Reading a nanobody interface on TusD

A tyrosine in a surface loop, with a glutamine and an aspartate in another loop nearby, marks this site on the sulfurtransferase TusD from Litorivicinus lipolyticus. The binder is a 124-residue nanobody. All structures and binding effects described here come from computation, with nothing measured.

Target sequence: MKPYSLLISHESDATALDIARAMQATHQGLYRLFFFQAGVSQLNTNCYPTAGQSMAEQWSDFFAATQVDALACVTSALARGVLDTTQATKLGRHPTLCAGAALGGLGQLADAYEHSRVVHIK

Starting nanobody: DVQLVESGGGLVHPGGSLRLSCAASGRTSPIIMMGWFRQAPGKDREFVAAIKRIAGTAYYADSVQGRFTISRDNDKNSVYLQMNSLKPEDTAVYYCAAMVVGGPYNKAESYPYWGRGTQVTVSS

Structure prediction before any mutation:
């Protein structure tokens, strides 16, 4: 059976992270996480925590533990101030994308549809 | 299927340098990370270095940190291991490995695809 991937477009809770943890625990594993639209805000290190760790910190811990391929749509990220080092330097700003994720394009989402079972979390 | 072919191994004196190459062919689009492991005679295979294909983030075993550098060339589906300040304890068969589903970068079980290996010998 093909592994799962998640397409994450909702900004505001640990639902996607809980699902990612469950999928990673299966023997099929987790192929890719793709953050899209509002979902990229979960990876913004400038978002303050409501309790304990921020979502960006929680995701970074998960990325460090699993090495899952975690990508944020570049267009969605730039529109919402979620910047890697390259884009931040180009724009004269500080990087805000959490550790363990990278910017990516819709080609990597298409690749996920080809090689995994994609679940969209809105 | 992914095929991995290592090259660049050889004999070198202590303090010397070698550069290993690994070329990936076949269905390479699912690869998310490539890495190097090594196995000395009579020992278990151990992690050396790995690099994420898209992000380019690199990871190293403590024993090689500062002496070895991993890099990638995505246009050629290749990774390279620059090994400097080589020591006799670096003597091993070096294997290239590829990851397609996320897992711990320093565990051989995370890598379903392996090359045949290339011998590195550091000797006086």
């Amino acid at each position: 059976m093909k592994p799962y991937s998640l397409l994450i477009s909702h900004e505001s809770d640990a639902t996607a992270l809980d699902i990612a943890r469950a999928m990673q625990a299966t023997h099929q594993g987790l192929y890719r996480l793709f953050f899209f639209q509002a979902g990229v805000s979960q990876l913004n290190t400038n978002c303050y925590p409501t309790a304990g760790q921020s979502m960006a910190e929680q995701w970074s811990d998960f990325f460090a533990a699993t090495q899952v391929d975690a990508l944020a749509c570049v267009t969605s990220a730039l529109a919402r101030g979620v910047l890697d080092t390259t884009q931040a330097t180009k724009l004269g700003r500080h990087p805000t994308l959490c550790a363990g994720a990278a910017l990516g394009g819709l080609g990597q989402l298409a690749d996920a549809y080809e090689h995994s079972r994609v679940v969209h979390i809105k | 299927d992914v095929q991995l072919v290592e090259s660049g191994g050889g004999l070198v004196h202590p303090g010397g340098s070698l550069r290993l190459s690994c070329a990936a062919s076949g269905r390479t689009s699912p690869i998310i990370m490539m890495g190097w492991f090594r196995q000395a005679p009579g020992k278990d295979r151990e992690f050396v270095a790995a690099i994420k294909r898209i992000a380019g983030t690199a990871y190293y075993a403590d024993s090689v940190q500062g002496r070895f550098t991993i890099s990638r060339d995505n246009d050629k589906n290749s990774v390279y291991l620059q090994m400097n300040s080589l020591k006799p304890e670096d003597t091993a068969v070096y294997y290239c490995a590829a990851m397609v589903v996320g897992g711990p970068y320093n565990k051989a079980e995370s890598y379903p695809y392996w090359g045949r290996g290339t011998q590195v010998t550091v000797s006086s």

Residues are numbered sequentially along each chain, without an antibody numbering scheme. Every substitution is in the nanobody, and each design is compared with the template, the best design so far.

In CDR2, Ile54 packs against the target's Leu71. What does p.Ile54Pro do?

Prediction: The design ranks far lower, with no reliable binding pose. Proline restricts the backbone and lacks an amide hydrogen, so it may distort the loop that reaches Leu71.

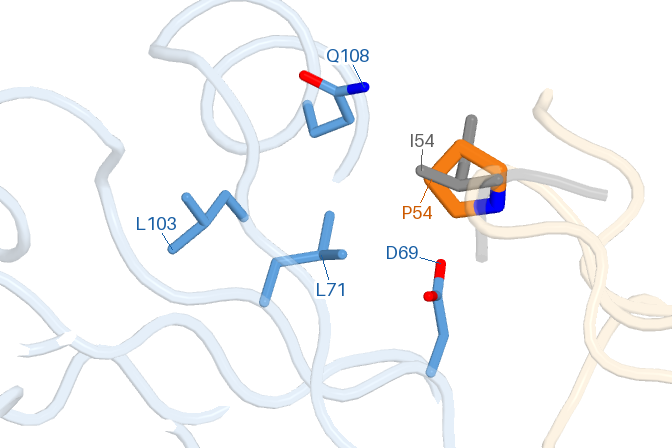
The p.Ile54Pro variant is laid onto the template's pose near target Asp69, Leu71 and Gln108, with the old side chain gray, the new one orange and target residues blue. Throughout, dashed lines are the polar contacts of just the one model drawn; the text goes by what most predictions agree on, which may be fewer bonds.

Ile32 in CDR1 rests against target Asp69. How does p.Ile32Thr fare?

Prediction: It is a better predicted binder and becomes the template. Thr32 keeps the Asp69 contact and adds target Tyr31, which the nanobody's Val100 now also meets. Binder Ser29 switches its hydrogen bond from target Asp111 to His115, while binder Lys52 loses its bond to the backbone of target Val68. A smaller, polar side chain probably suits the charged aspartate better.

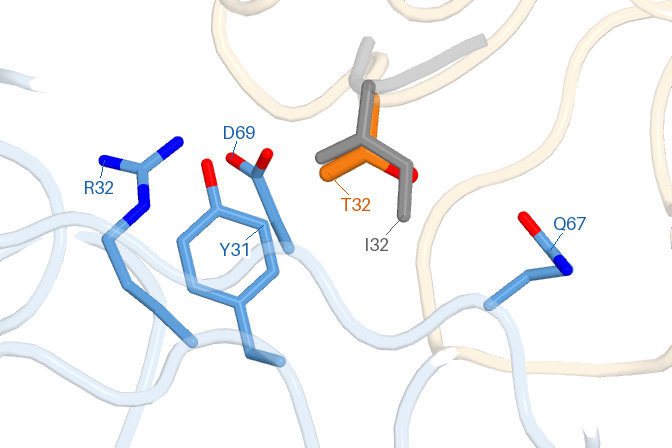
Position 32 in p.Ile32Thr is shown with target Tyr31, Arg32, Gln67 and Asp69.

Pro104 in CDR3 only grazes target Ala65, Thr66 and Gln67. What follows from p.Pro104Leu?

Prediction: The predicted effect is strongly negative, and no dependable pose emerges. Such light contacts do not explain the loss, but the proline may hold CDR3 in shape.

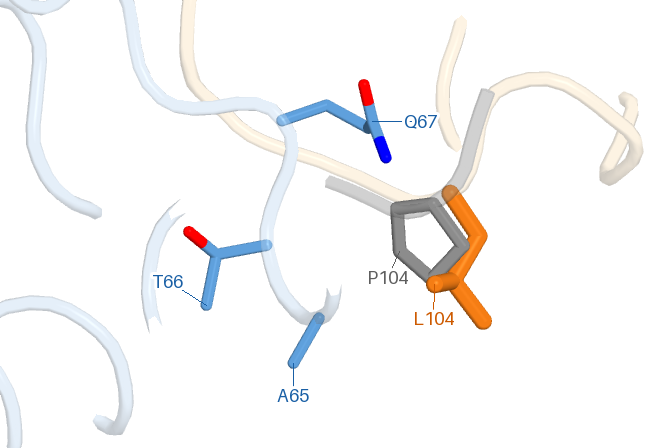
Target Ala65, Thr66 and Gln67 are drawn beside p.Pro104Leu.

Val101, also in CDR3, sits against target Pro3 and Leu30. Where does p.Val101Leu rank?

Prediction: Far lower. Leu101 still meets Pro3 but trades Leu30 for Tyr31. Binder Thr32 loses Tyr31, Ser29 returns from His115 to Asp111, and Gly102 loses its backbone hydrogen bond to target Gln24. The longer side chain seems to displace its neighbours.

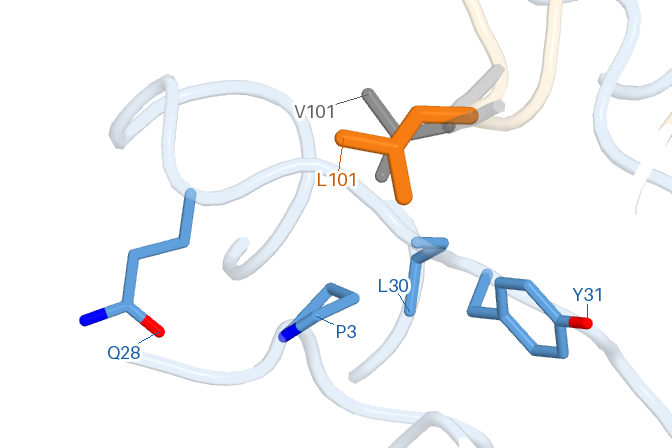
The p.Val101Leu substitution appears with target Pro3, Gln28, Leu30 and Tyr31.

Ile54 lies against target Leu71, and CDR3's Tyr105 against target Gln67. What happens with p.Ile54Val and p.Tyr105Gln together?

Prediction: The pair comes out ahead in the prediction, and both enter the template. Val54 contacts Leu71 and target Gln108. Gln105 keeps the packing on Gln67 and adds a hydrogen bond, while binder Lys52 gains both kinds of contact with that residue. Polar partners plausibly suit the glutamine's amide, though neither substitution can be credited alone.

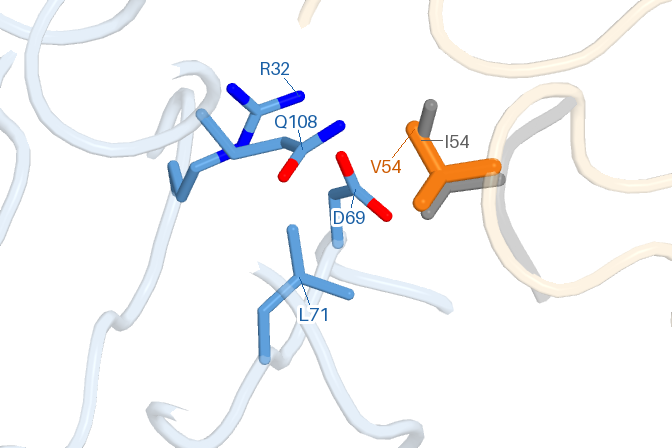
This view shows p.Ile54Val with target Arg32, Asp69, Leu71 and Gln108.

The backbone of CDR3's Gly102 hydrogen-bonds to target Gln24 and to the backbone of target Leu30, while Pro104 brushes Ala65 and Thr66. How do p.Gly102Phe and p.Pro104Met perform together?

Prediction: This is a much poorer predicted binder, without a trustworthy pose. Replacing Pro104 has already proved costly, and a ring at 102 could crowd the backbone bonds, so either may be responsible.

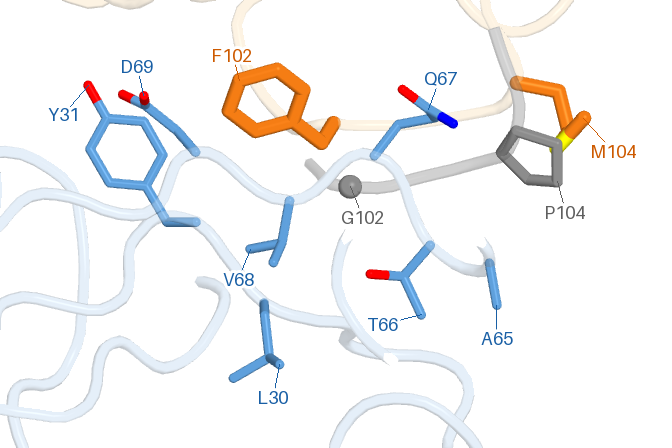
Both p.Gly102Phe and p.Pro104Met are shown near target Leu30, Tyr31, Thr66 and Gln67.

CDR1's Pro30 touches target His115, and CDR2's Tyr59 both packs against and hydrogen-bonds to target Gln67. What is the effect of p.Pro30Leu with p.Tyr59Lys?

Prediction: The design falls far behind in the prediction and has no convincing pose. A flexible lysine may replace the tyrosine ring poorly, but the two substitutions cannot be separated here.

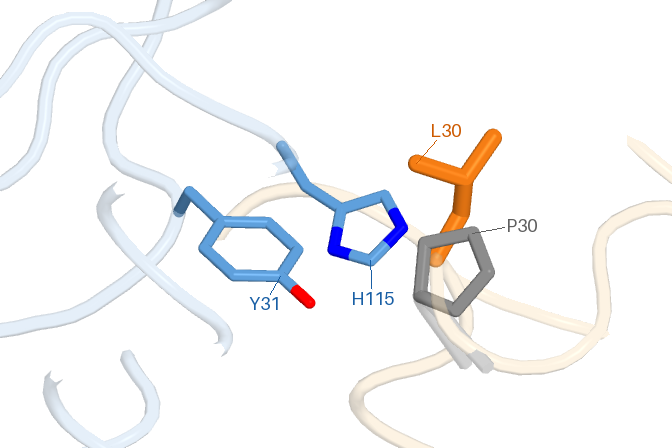
Target Tyr31 and His115 accompany p.Pro30Leu.

In CDR3, Val100 leans on target Tyr31, and Gly102 bonds through its backbone to target Gln24 and Leu30. What about p.Val100Met with p.Gly102Leu?

Prediction: It ranks much lower, with its placement on the target uncertain. Both substitutions add bulk where the loop lies close to TusD, and either could cause crowding.

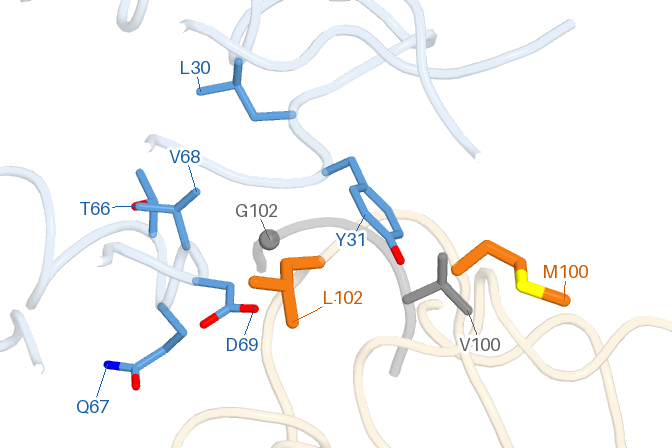
The view covers p.Val100Met and p.Gly102Leu with target Leu30, Tyr31, Gln67 and Asp69.

Gln105 packs against target Gln67 and shares a hydrogen bond with it. How does p.Gln105Asn compare?

Prediction: It is predicted to bind much more weakly. Asn105 still touches Gln67 but makes no hydrogen bond, and binder Met33 and Lys52 lose their contacts with that residue. An amide on a chain one carbon shorter probably lacks the necessary reach.

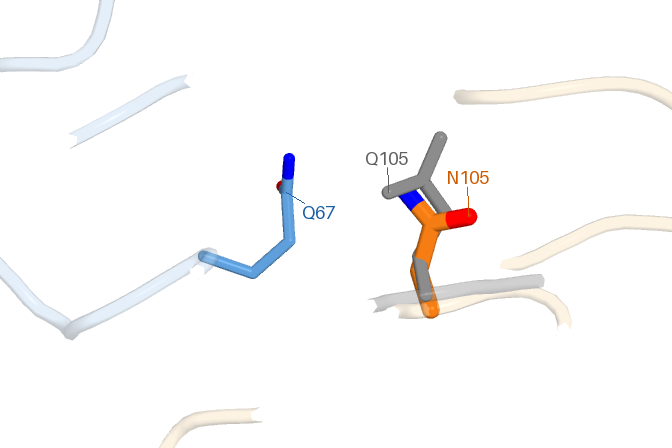
Target Gln67 is drawn next to p.Gln105Asn.

Ser29 in CDR1 hydrogen-bonds to target His115, and Val54 contacts target Leu71 and Gln108. What comes of p.Ser29Val plus p.Val54Leu?

Prediction: The predicted effect is heavily negative, leaving no credible pose. Valine lacks the serine's hydroxyl, and leucine branches differently from valine or isoleucine. Either difference might matter.

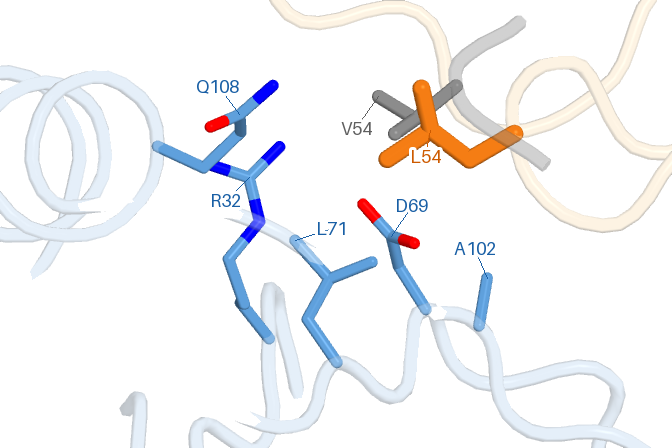
The p.Val54Leu substitution is shown with target Arg32, Asp69, Leu71 and Gln108.

Gly102 meets target Gln24 and Leu30 through backbone hydrogen bonds. What does p.Gly102His do by itself?

Prediction: It ranks far lower, and the pose is unreliable. Replacing this glycine is therefore enough to upset the modelled complex, perhaps because a side chain blocks the close approach of the backbones.

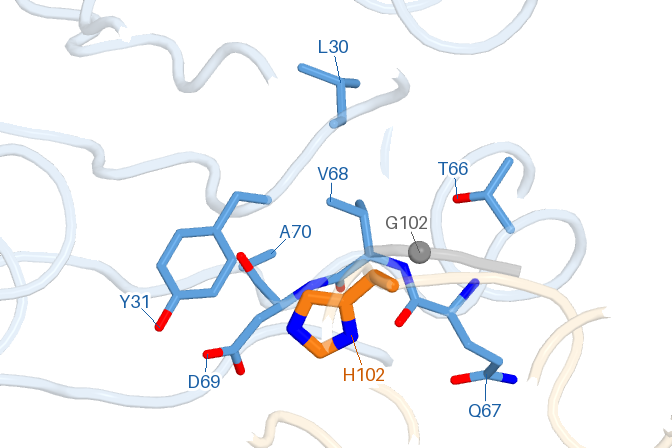
The p.Gly102His variant is laid onto the template's pose near target Leu30, Tyr31, Thr66 and Asp69.

Pro104 makes only glancing contact with target Ala65 and Thr66. How does p.Pro104Tyr turn out?

Prediction: It is a far poorer predicted binder, with no settled pose. An aromatic ring does no better than leucine, consistent with the proline shaping the loop.

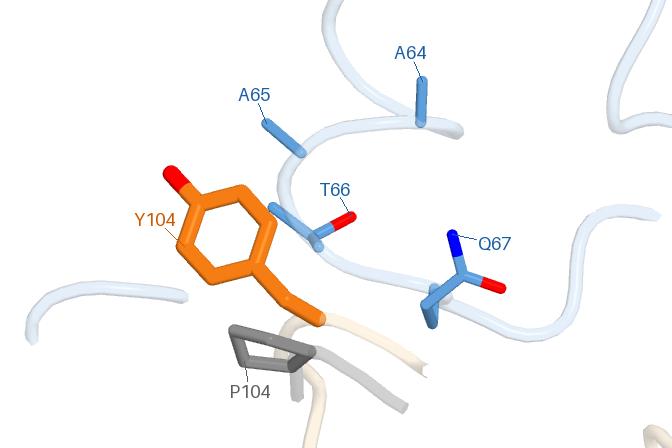
Target Ala64, Ala65, Thr66 and Gln67 are shown with p.Pro104Tyr.

Pro30 packs against target His115. What results from p.Pro30Phe?

Prediction: The design is predicted to bind more tightly and becomes the template. Phe30 packs against both His115 and target Tyr31, and binder residues 29 and 30 gain backbone-mediated hydrogen bonds with Tyr31. Binder Met33 and Lys52 stop packing on Gln67. The gain may come from fuller packing and from a backbone freed of proline's ring.

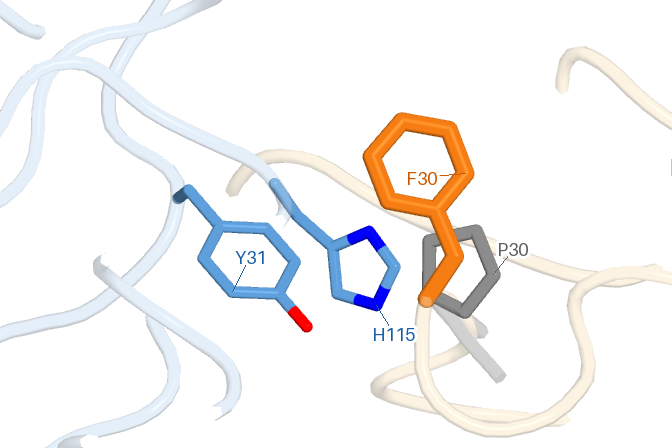
The p.Pro30Phe substitution is drawn with target Tyr31 and His115.

Gly102 still makes its backbone bonds to target Gln24 and Leu30. Where does p.Gly102Asn land?

Prediction: It comes out far behind in the prediction, without a secure pose. Even this modest polar residue, which often substitutes for glycine in turns, is not tolerated, suggesting very little room.

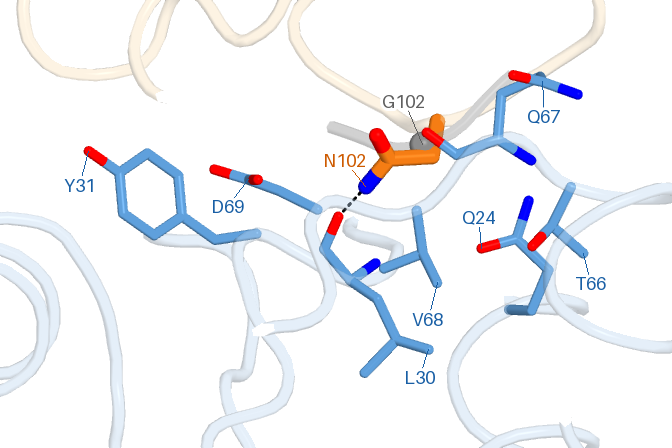
Target Gln24, Leu30, Tyr31 and Asp69 are among the residues around p.Gly102Asn.

Phe30 contacts target Tyr31 and His115, with a backbone-mediated hydrogen bond to Tyr31. What does p.Phe30Met change?

Prediction: It ranks about the same, so the template keeps Phe30. Met30 gives up packing on Tyr31 but retains that hydrogen bond, packs against His115 and adds a backbone-mediated bond to it. An aromatic ring thus appears dispensable.

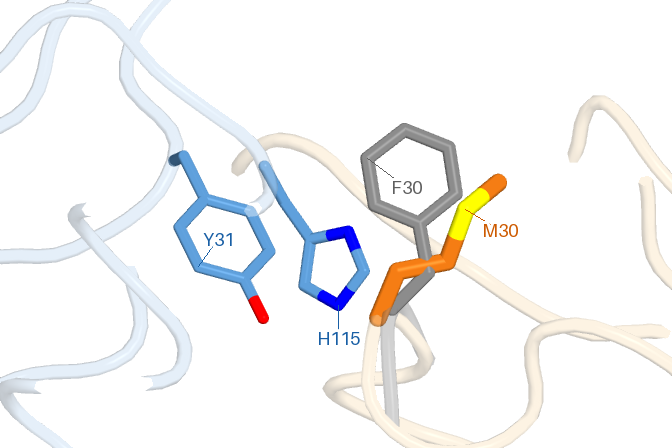
Target Tyr31 and His115 are shown beside p.Phe30Met.

The best design overall carries p.Pro30Phe, p.Ile32Thr, p.Ile54Val and p.Tyr105Gln. It ranks far higher than the starting nanobody, and its interface is predicted with confidence.

Final nanobody: DVQLVESGGGLVHPGGSLRLSCAASGRTSFITMMGWFRQAPGKDREFVAAIKRVAGTAYYADSVQGRFTISRDNDKNSVYLQMNSLKPEDTAVYYCAAMVVGGPQNKAESYPYWGRGTQVTVSS

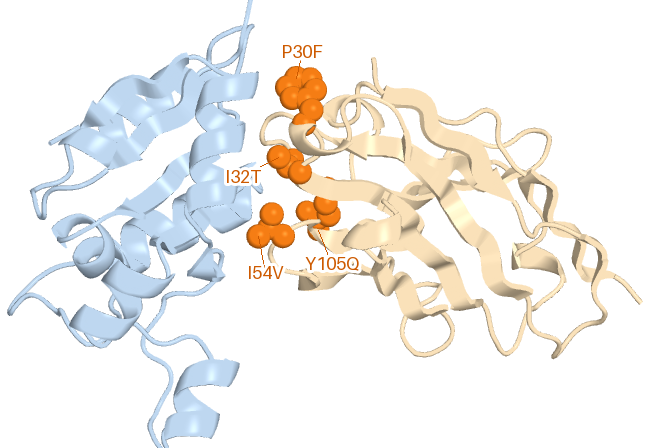
The whole final complex shows the target in pale blue and the binder in pale orange, with side chains that differ from the start as orange spheres.

Around the target's Tyr31, His115 and Asp69, the predictions favor phenylalanine or methionine at binder position 30 and a small polar threonine at 32. Binder Arg27 and Ser29 supply hydrogen bonds to His115, and Val100 packs on Tyr31. Target Gln67 is served by hydrogen-bonding partners with enough reach: Lys52, Tyr59 and Gln105. Target Leu71 accepts a compact, beta-branched hydrophobic residue at 54. Binder Arg53, never varied, forms a salt bridge with target Asp111 but lies near the like-charged Arg32.

In CDR3, the predictions favor keeping Val101, Gly102 and Pro104, alongside the untested Gly103, whose backbone bonds to that of target Thr66. They argue against a side chain at 102, leucine at 101, bulky replacements for Pro104, a shorter amide at 105 and proline at 54.